# Recognition of Vank1 by a helical minibinder

The target is Vank1, from Hyposoter didymator ichnovirus, possibly a single domain of it: MDDRNKYFRLMQDCALKHLFHGDEESEDTILHELARIGAFKEILRLAETSPGGFKDIVRTQNAQGELCTHLAAKVHSGRHAENLMKVLEEIGVDLNWQDGCAGNTVLHTTVCFQNYKLAAWLCRQPNVNVNARNYAGLTAYQMACKNGDKRLQEIFRKAGADCEKPDTSSEESDG

The starting binder has 79 residues: QLPLRLRSLAELQAQFGGSGADDVVVAFQAMINVLYRIFMDPDDDDDDNRSDREKLFNKFVKKLEKAAMEAMEEIEKEQ

Folding the sequences together gives this model.
Amino acid sequence: MDDRNKYFRLMQDCALKHLFHGDEESEDTILHELARIGAFKEILRLAETSPGGFKDIVRTQNAQGELCTHLAAKVHSGRHAENLMKVLEEIGVDLNWQDGCAGNTVLHTTVCFQNYKLAAWLCRQPNVNVNARNYAGLTAYQMACKNGDKRLQEIFRKAGADCEKPDTSSEESDG
Amino acid sequence: QLPLRLRSLAELQAQFGGSGADDVVVAFQAMINVLYRIFMDPDDDDDDNRSDREKLFNKFVKKLEKAAMEAMEEIEKEQ
Repeated sequence: MDDRNKYFRLMQDCALKHLFHGDEESEDTILHELARIGAFKEILRLAETSPGGFKDIVRTQNAQGELCTHLAAKVHSGRHAENLMKVLEEIGVDLNWQDGCAGNTVLHTTVCFQNYKLAAWLCRQPNVNVNARNYAGLTAYQMACKNGDKRLQEIFRKAGADCEKPDTSSEESDG
Repeated sequence: QLPLRLRSLAELQAQFGGSGADDVVVAFQAMINVLYRIFMDPDDDDDDNRSDREKLFNKFVKKLEKAAMEAMEEIEKEQ
């Protein structure tokens, strides 16, 4: 046991607390803030300089229950959002992780913000579960149905998603 | 340049002498240098994000200053 570094370690612990726990209201971590501004070079540098403590921050939710991926998909679109997802995955993010509020994966988030290019790109990723269900039991396809977004429905259908419509049943002729 | 951070470092050293305080100051400076390298790399020429990066850098420097003061207070309690 080496107590000579006691105060250095104390400062490190205090610093990790303040850096990796967000502001009082937003609870955004340094990773949330970097994702919000789209600073993917800085995200990579952060991961390179803090490998031991970094495992916790990639799974940390802000006050809205968002992981860094959900925030990135909310704020950015197109090729920039795709590049951010690649960087976040490289640093250890699982694109199937669910937010804390609705159980949404990042694919569900693309439906909420009509991020068509990102949705299509996510559907081409082999490790993305296109049929993941949020806490309401809905797939991203089913959310697109509820929103009346036929463009997203087609994107998910082409990707091989289950095309079970959400339970709005009990109509239609019986044919 | 880090003139505000250097002033904060000097203020901490003047306020909290002793070997424990020195260790906190050394750790603080090392962490500031890491943040500077992350946010303010001089090889970056992406001016679109520079203002946002500076705001975030300053925000997290202030968080580190609070962490240093918290660590100093813990050292004082042990004495």

The binder's second and third helices lie against a mostly helical site. There the target presents nonpolar side chains, including Phe8, Met11, Leu19, Ile30 and Leu34, alongside charged ones such as Lys17, Asp23, Glu33, Glu42 and Arg45.

Every structure and outcome here is inferred from computation, not measured. Each step makes replacements in the best binder so far, the incumbent, and is judged against it.

## Leu56 to Glu, Glu70 to Leu

Binder Leu56 rests on the target's Glu33 and Ile37, while Glu70 touches target Cys14, pairs with Lys17 and hydrogen-bonds to His18. The predicted outcome for binding is a steep decline, and the incumbent stays. No reliable complex emerges. Leucine cannot make Glu70's polar bonds, and Glu56 may repel target Glu33.

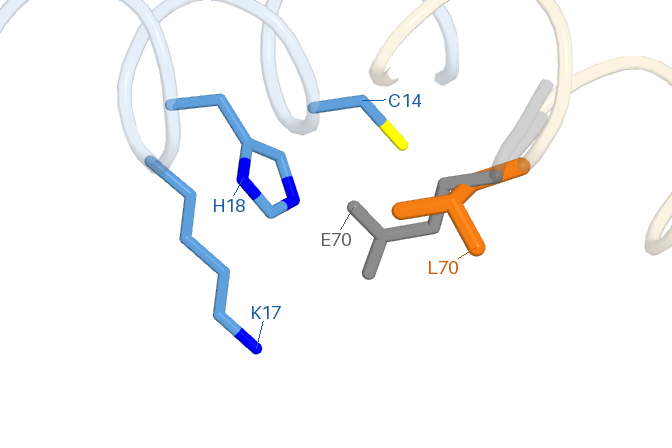
Glu70 to Leu near target Cys14, Lys17 and His18, with the old side chain gray, the new one orange and target residues blue. Throughout, dashed lines are the polar contacts of just the one model drawn; only those that persist from model to model count as bonds in the text.

## Leu56 to Ile, Lys59 to Arg, Lys63 to Leu

Beside Leu56, binder Lys59 forms salt bridges with target Asp23 and Glu33, and Lys63 engages Asp23 and the His18 backbone. Predicted affinity turns out lower, so the incumbent remains. Ile56 keeps leucine's contacts, but both bridges to target Asp23 and the backbone hydrogen bond disappear, a plausible cause.

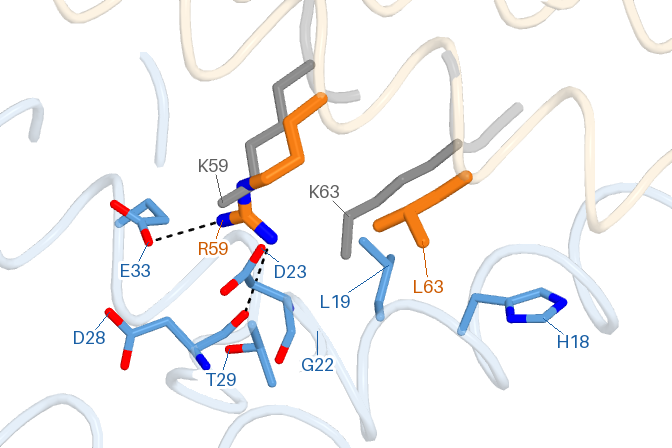
Lys63 to Leu and Lys59 to Arg near target His18, Asp23 and Glu33.

## Leu35 to Met, Asp52 to Tyr, Glu70 to Tyr

Binder Leu35 grazes target Ile30, Asp52 lies on Ile37, and Glu70 holds Lys17 and His18. In this variant the modelled interaction is weakened, and the replacements are dropped. The binder's placement is uncertain, though losing Glu70's charge is again a suspect.

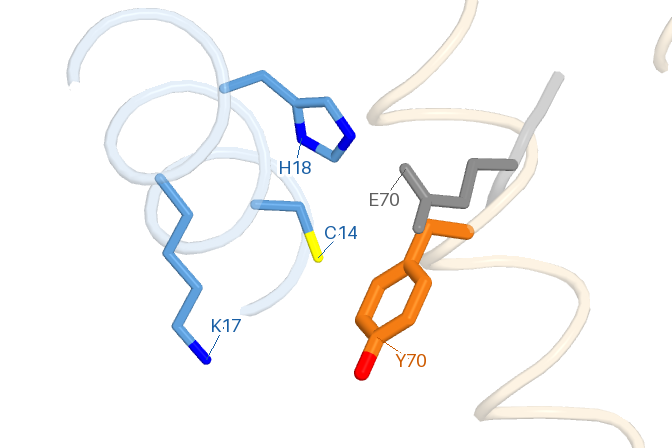
Glu70 to Tyr beside target Cys14, Lys17 and His18.

## Val26 to Trp, Leu56 to Met, Ala67 to Glu

Binder Val26 brushes target Phe8, Leu56 covers Glu33 and Ile37, and Ala67 nestles among Met11, Cys14, Ala15 and His18. The computed outcome is a decline, leaving the incumbent in place.

Trp26 meets target Phe8 and Met56 adds Leu34, but Glu67 retains only His18. The binder shifts, and its Val24, Met31 and Ala68 leave target Met11. Glutamate is probably too large and polar for alanine's niche.

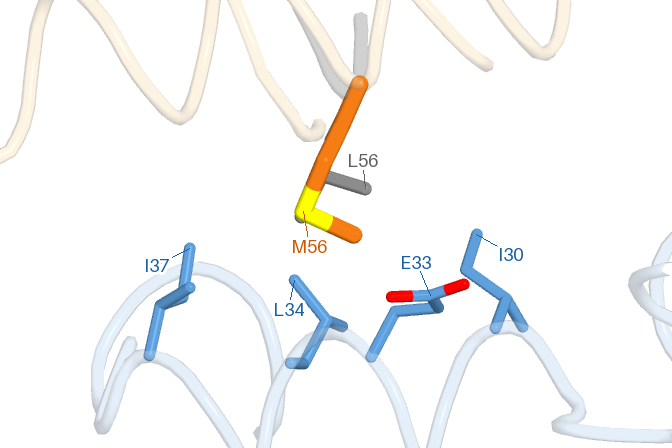
Leu56 to Met among target Ile30, Glu33, Leu34 and Ile37.

## Gly20 to Val, Asn49 to Trp, Ala71 to Val

Binder Gly20 skims target Tyr7, Asn49 skims Ile37 and Gly38, and Ala71 sits on Leu10 and Met11. Predicted affinity is essentially unchanged, and nothing is kept. Val20 settles on target Tyr7, Trp49 on Ile37 and His80, and Val71 adds Cys14. Losses elsewhere, at target Phe8, Met11 and Gln12, may offset these gains.

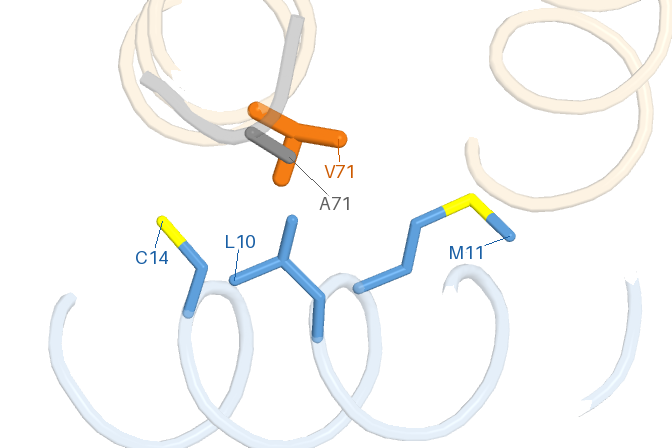
Ala71 to Val against target Leu10, Met11 and Cys14.

## Leu56 to Lys, Lys66 to Leu

Binder Leu56 contacts target Glu33 and Ile37, while Lys66 only just reaches His18. The modelled interaction is preserved, and the incumbent stands. Leu66 remains peripheral. Lys56 trades target Ile37 for a salt bridge with Glu33, though it nears the like-charged Arg36, and binder Ile38 loses its hold on target Arg45. Position 56 thus appears to tolerate a positive charge.

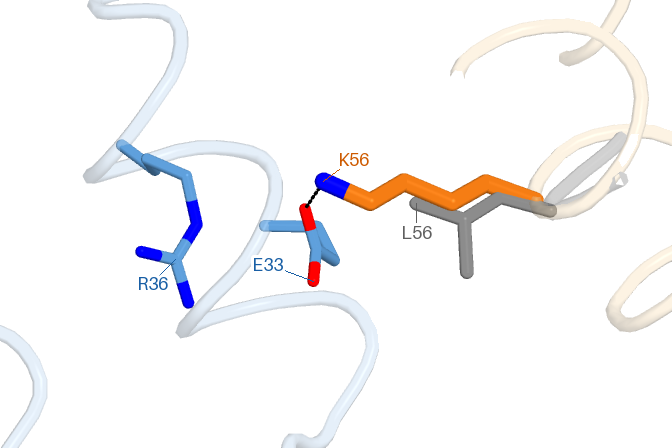
Leu56 to Lys near target Glu33 and Arg36, with the old binder overlaid on the new pose.

## Asp23 to Pro, Phe39 to Met, Lys59 to Pro

Binder Asp23 grazes target Tyr7 and Phe8, Phe39 covers Ile30 and Leu34, and Lys59 bridges target Asp23 and Glu33. Predicted binding declines sharply, and the variant is discarded. It has no dependable docking position. Proline lacks the amide hydrogen that helices use, so distortion could compound the loss of a ring and a charge.

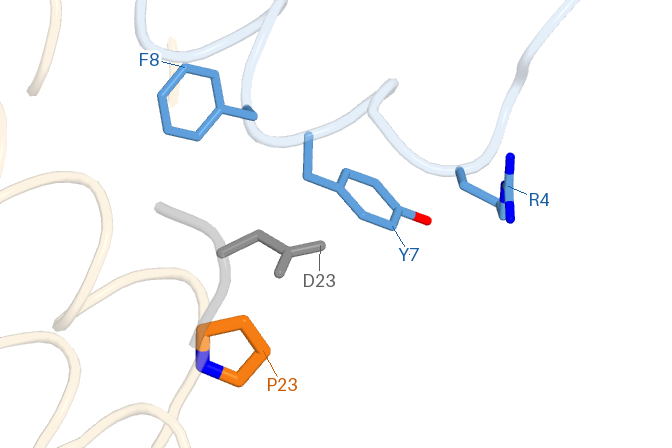
Asp23 to Pro near target Arg4, Tyr7 and Phe8, with the variant overlaid on the earlier pose.

## Phe39 to Pro, Phe60 to Lys, Glu78 to Leu

Binder Phe39 lies on target Ile30 and Leu34, Phe60 on Leu19, Ile30 and Glu33, and Glu78 pairs with Lys6. Computed affinity turns out far lower, so the incumbent holds. No trustworthy arrangement is found. Stripping both rings from around target Ile30, and putting a charge there, probably undermines the hydrophobic contact.

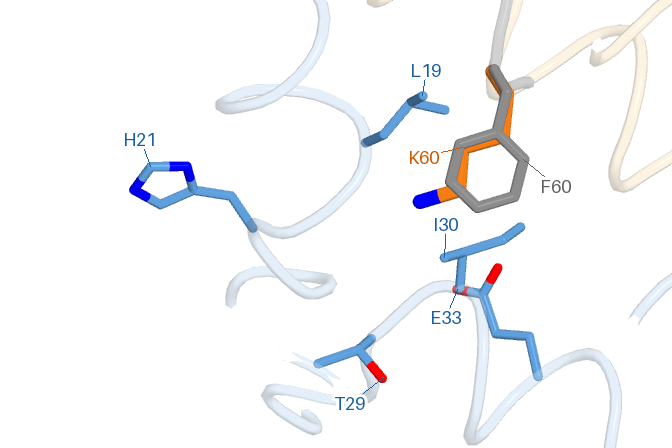
Phe60 to Lys near target Leu19, Ile30 and Glu33.

## Val34 to Lys, Lys66 to Pro

Binder Val34 and Lys66 make only glancing contact, with target Thr49 and His18 respectively. The predicted interaction is strengthened, and this variant becomes the incumbent.

Pro66 rests on target His18, while Lys34 merely brushes Gln12. Binder Asp23, Val26 and Leu35 now reach target Tyr7, Phe8 and Leu19, respectively, although some contacts with Met11 and Gln12 lapse. A subtle reseating may be responsible, but the contacts offer no clear explanation. Evidently the model does not reject every helical proline.

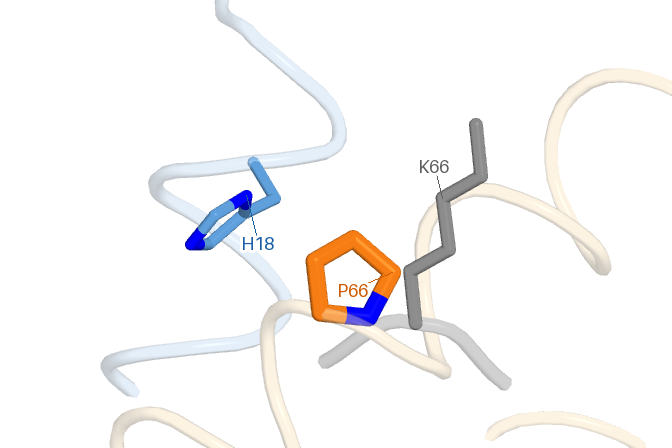
Lys66 to Pro beside target His18.

## Phe28 to Glu, Ala67 to Arg, Glu70 to Arg

Binder Phe28 touches target Met11, Ala67 fits against Cys14, Ala15 and His18, and Glu70 pairs with Lys17. The computed outcome is a large decline, and none is retained. With no credible complex, the causes are conjecture: Glu28 brings charge to a nonpolar contact, Arg67 crowds a small space, and Arg70 faces a like charge.

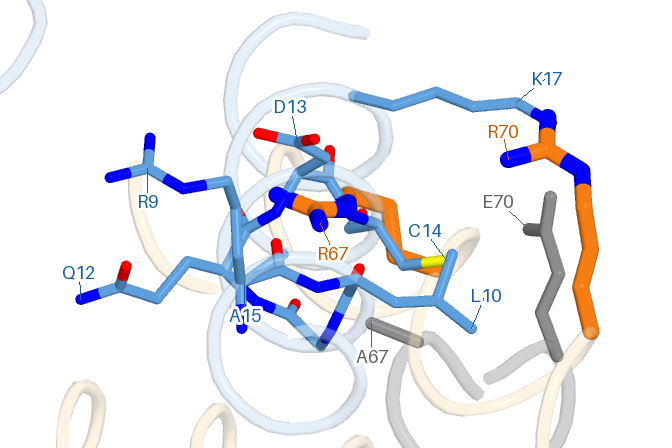
Ala67 to Arg and Glu70 to Arg near target Met11, Cys14, Ala15 and Lys17, with the variant overlaid on the earlier pose.

## Asp23 to Ile, Asp48 to Ala, Glu74 to Ile

Binder Asp23 now lies on target Tyr7 and Glu74 on Leu10, while Asp48 has no lasting partner. Predicted affinity turns out higher, and all three are carried forward.

Ile23 spans target Arg4, Tyr7 and Phe8. Ile74 stays on Leu10, joined by binder Ile75, and Ala48 remains free. Hydrocarbon probably suits this greasy face better than carboxylates, which are costly to strip of water, though no replacement is tested alone.

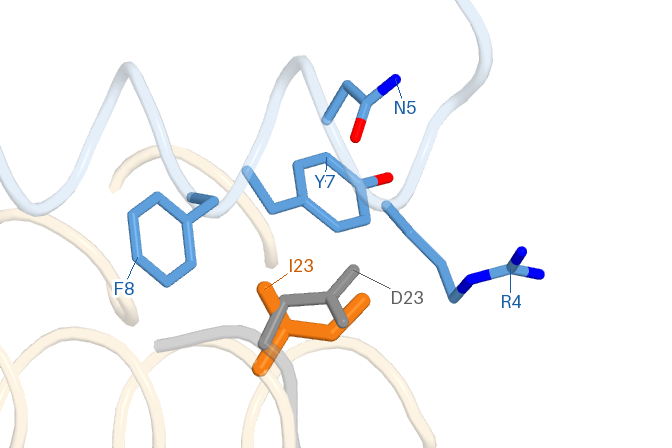
Asp23 to Ile against target Arg4, Tyr7 and Phe8.

## Ala30 to Gly, Phe39 to Met, Arg53 to Leu

Binder Ala30 skims target Phe8, Phe39 covers Ile30 and Leu34, and Arg53 pairs with Glu42. The modelled interaction is greatly weakened, and the incumbent stays. Gly30 loses contact, Met39 only grazes target Ile30 and Glu42, and Leu53 touches Glu42 without a salt bridge. Poorer packing and the lost charge pair probably both contribute.

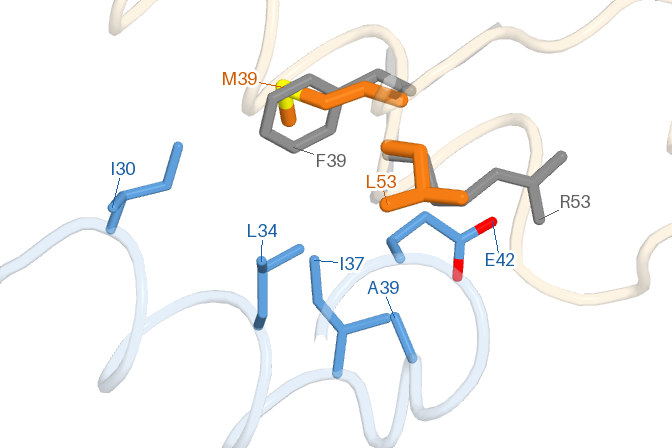
Arg53 to Leu and Phe39 to Met near target Ile30, Leu34 and Glu42.

## Gly20 to Ala, Phe60 to Leu

Binder Gly20 is just within reach of target Tyr7, and Phe60 rests on Leu19 and Ile30. The predicted outcome is no real change, so neither is adopted. Ala20 meets target Tyr7 and Leu60 keeps both of the ring's partners, suggesting that position 60 needs a hydrophobic group but not necessarily an aromatic one.

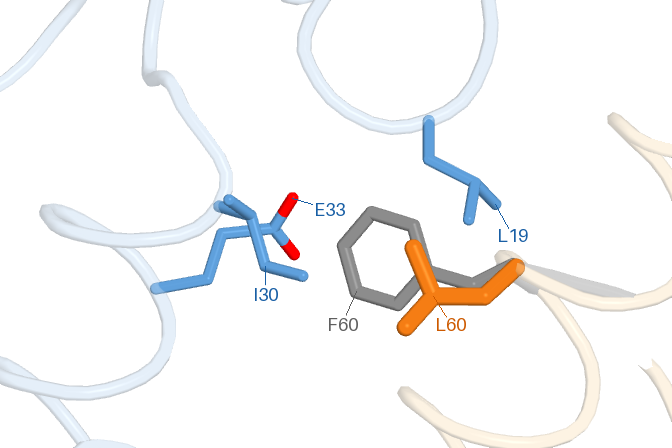
Phe60 to Leu near target Leu19, Ile30 and Glu33.

## Ala30 to Phe, Lys55 to Ala

Binder Ala30 lightly touches target Phe8, and Lys55 has no steady contact. Computed affinity turns out about the same, and the incumbent remains. Phe30 lies against target Phe8, Ala55 stays unengaged, and binder Lys34 hydrogen-bonds to the target's Thr49 backbone. Why these added contacts bring no gain is unclear.

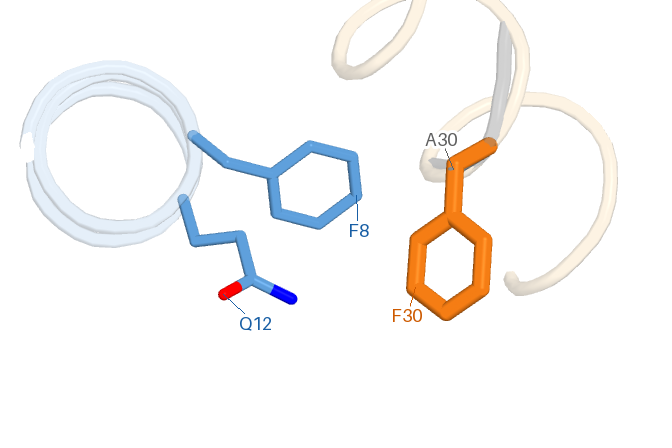
Ala30 to Phe beside target Phe8 and Gln12.

## Phe28 to Trp, Arg37 to Tyr, Asp41 to Trp

Binder Phe28 contacts target Met11, Arg37 brushes Arg45, and Asp41 forms a salt bridge with that arginine. The predicted interaction is strengthened, and the variant becomes the incumbent.

Trp28 keeps target Met11. Tyr37 lies on target Arg45 and Thr49 and hydrogen-bonds to Glu48, while Trp41 also covers Arg45. Binder Asp44 loses both its bridge to Arg45 and its unfavorable approach to Glu42. Aromatic rings pair well with arginine's flat, charged tip and may more than repay the lost bridges, but individual contributions are unresolved.

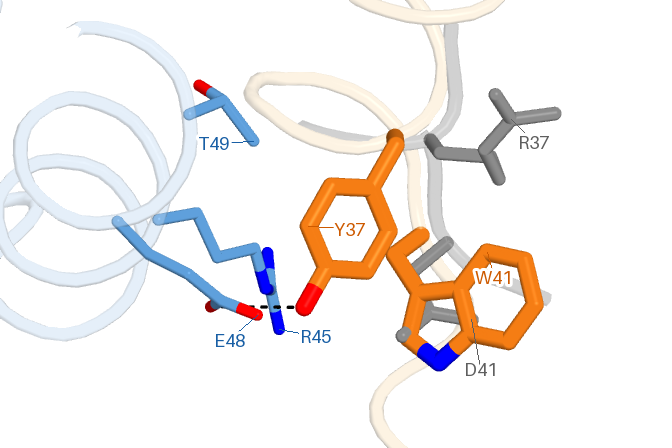
Arg37 to Tyr and Asp41 to Trp around target Arg45, Glu48 and Thr49.

## The resulting design

The best design carries Ile23, Trp28, Lys34, Tyr37, Trp41, Ala48, Pro66 and Ile74, and is predicted to bind far better than the start, with a confidently modelled interface: QLPLRLRSLAELQAQFGGSGADIVVVAWQAMINKLYYIFMWPDDDDDANRSDREKLFNKFVKKLEPAAMEAMEIIEKEQ

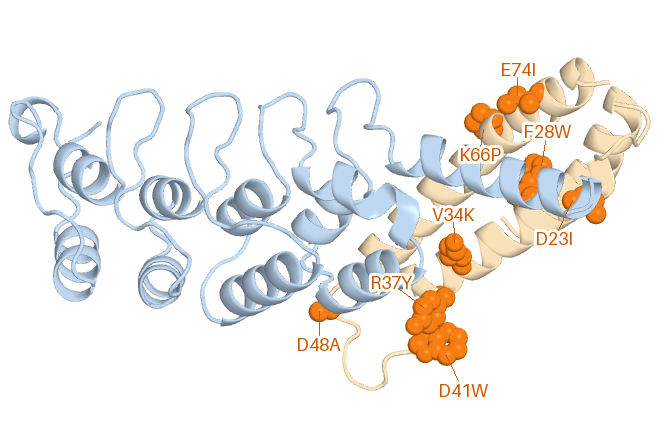
The final complex, with the target pale blue, the binder pale orange and the side chains that differ from the start as orange spheres.

## What Vank1 asks of a binder

Because the replacements come in groups, each preference is an inference. The predictions favor nonpolar side chains at binder positions 23, 28 and 74, over the target's Tyr7, Phe8, Leu10 and Met11, with a small residue at 67. Around target Leu19, Ile30 and Leu34, they favor phenylalanine at binder position 39 and phenylalanine or leucine at 60. Aromatic rings at 37 and 41 suit target Arg45.

They also favor keeping the binder's charge pairs: Arg53 with target Glu42, Lys59 and Lys63 with target Asp23 (Lys59 also with Glu33), and Glu70 with target Lys17. The changes to avoid are removing those charges, placing an acid at 56, replacing Phe39 with methionine or proline, and introducing charge at 28, 60 or 67. Extra bulk at positions 20, 30, 49 and 71 adds contact without a predicted gain.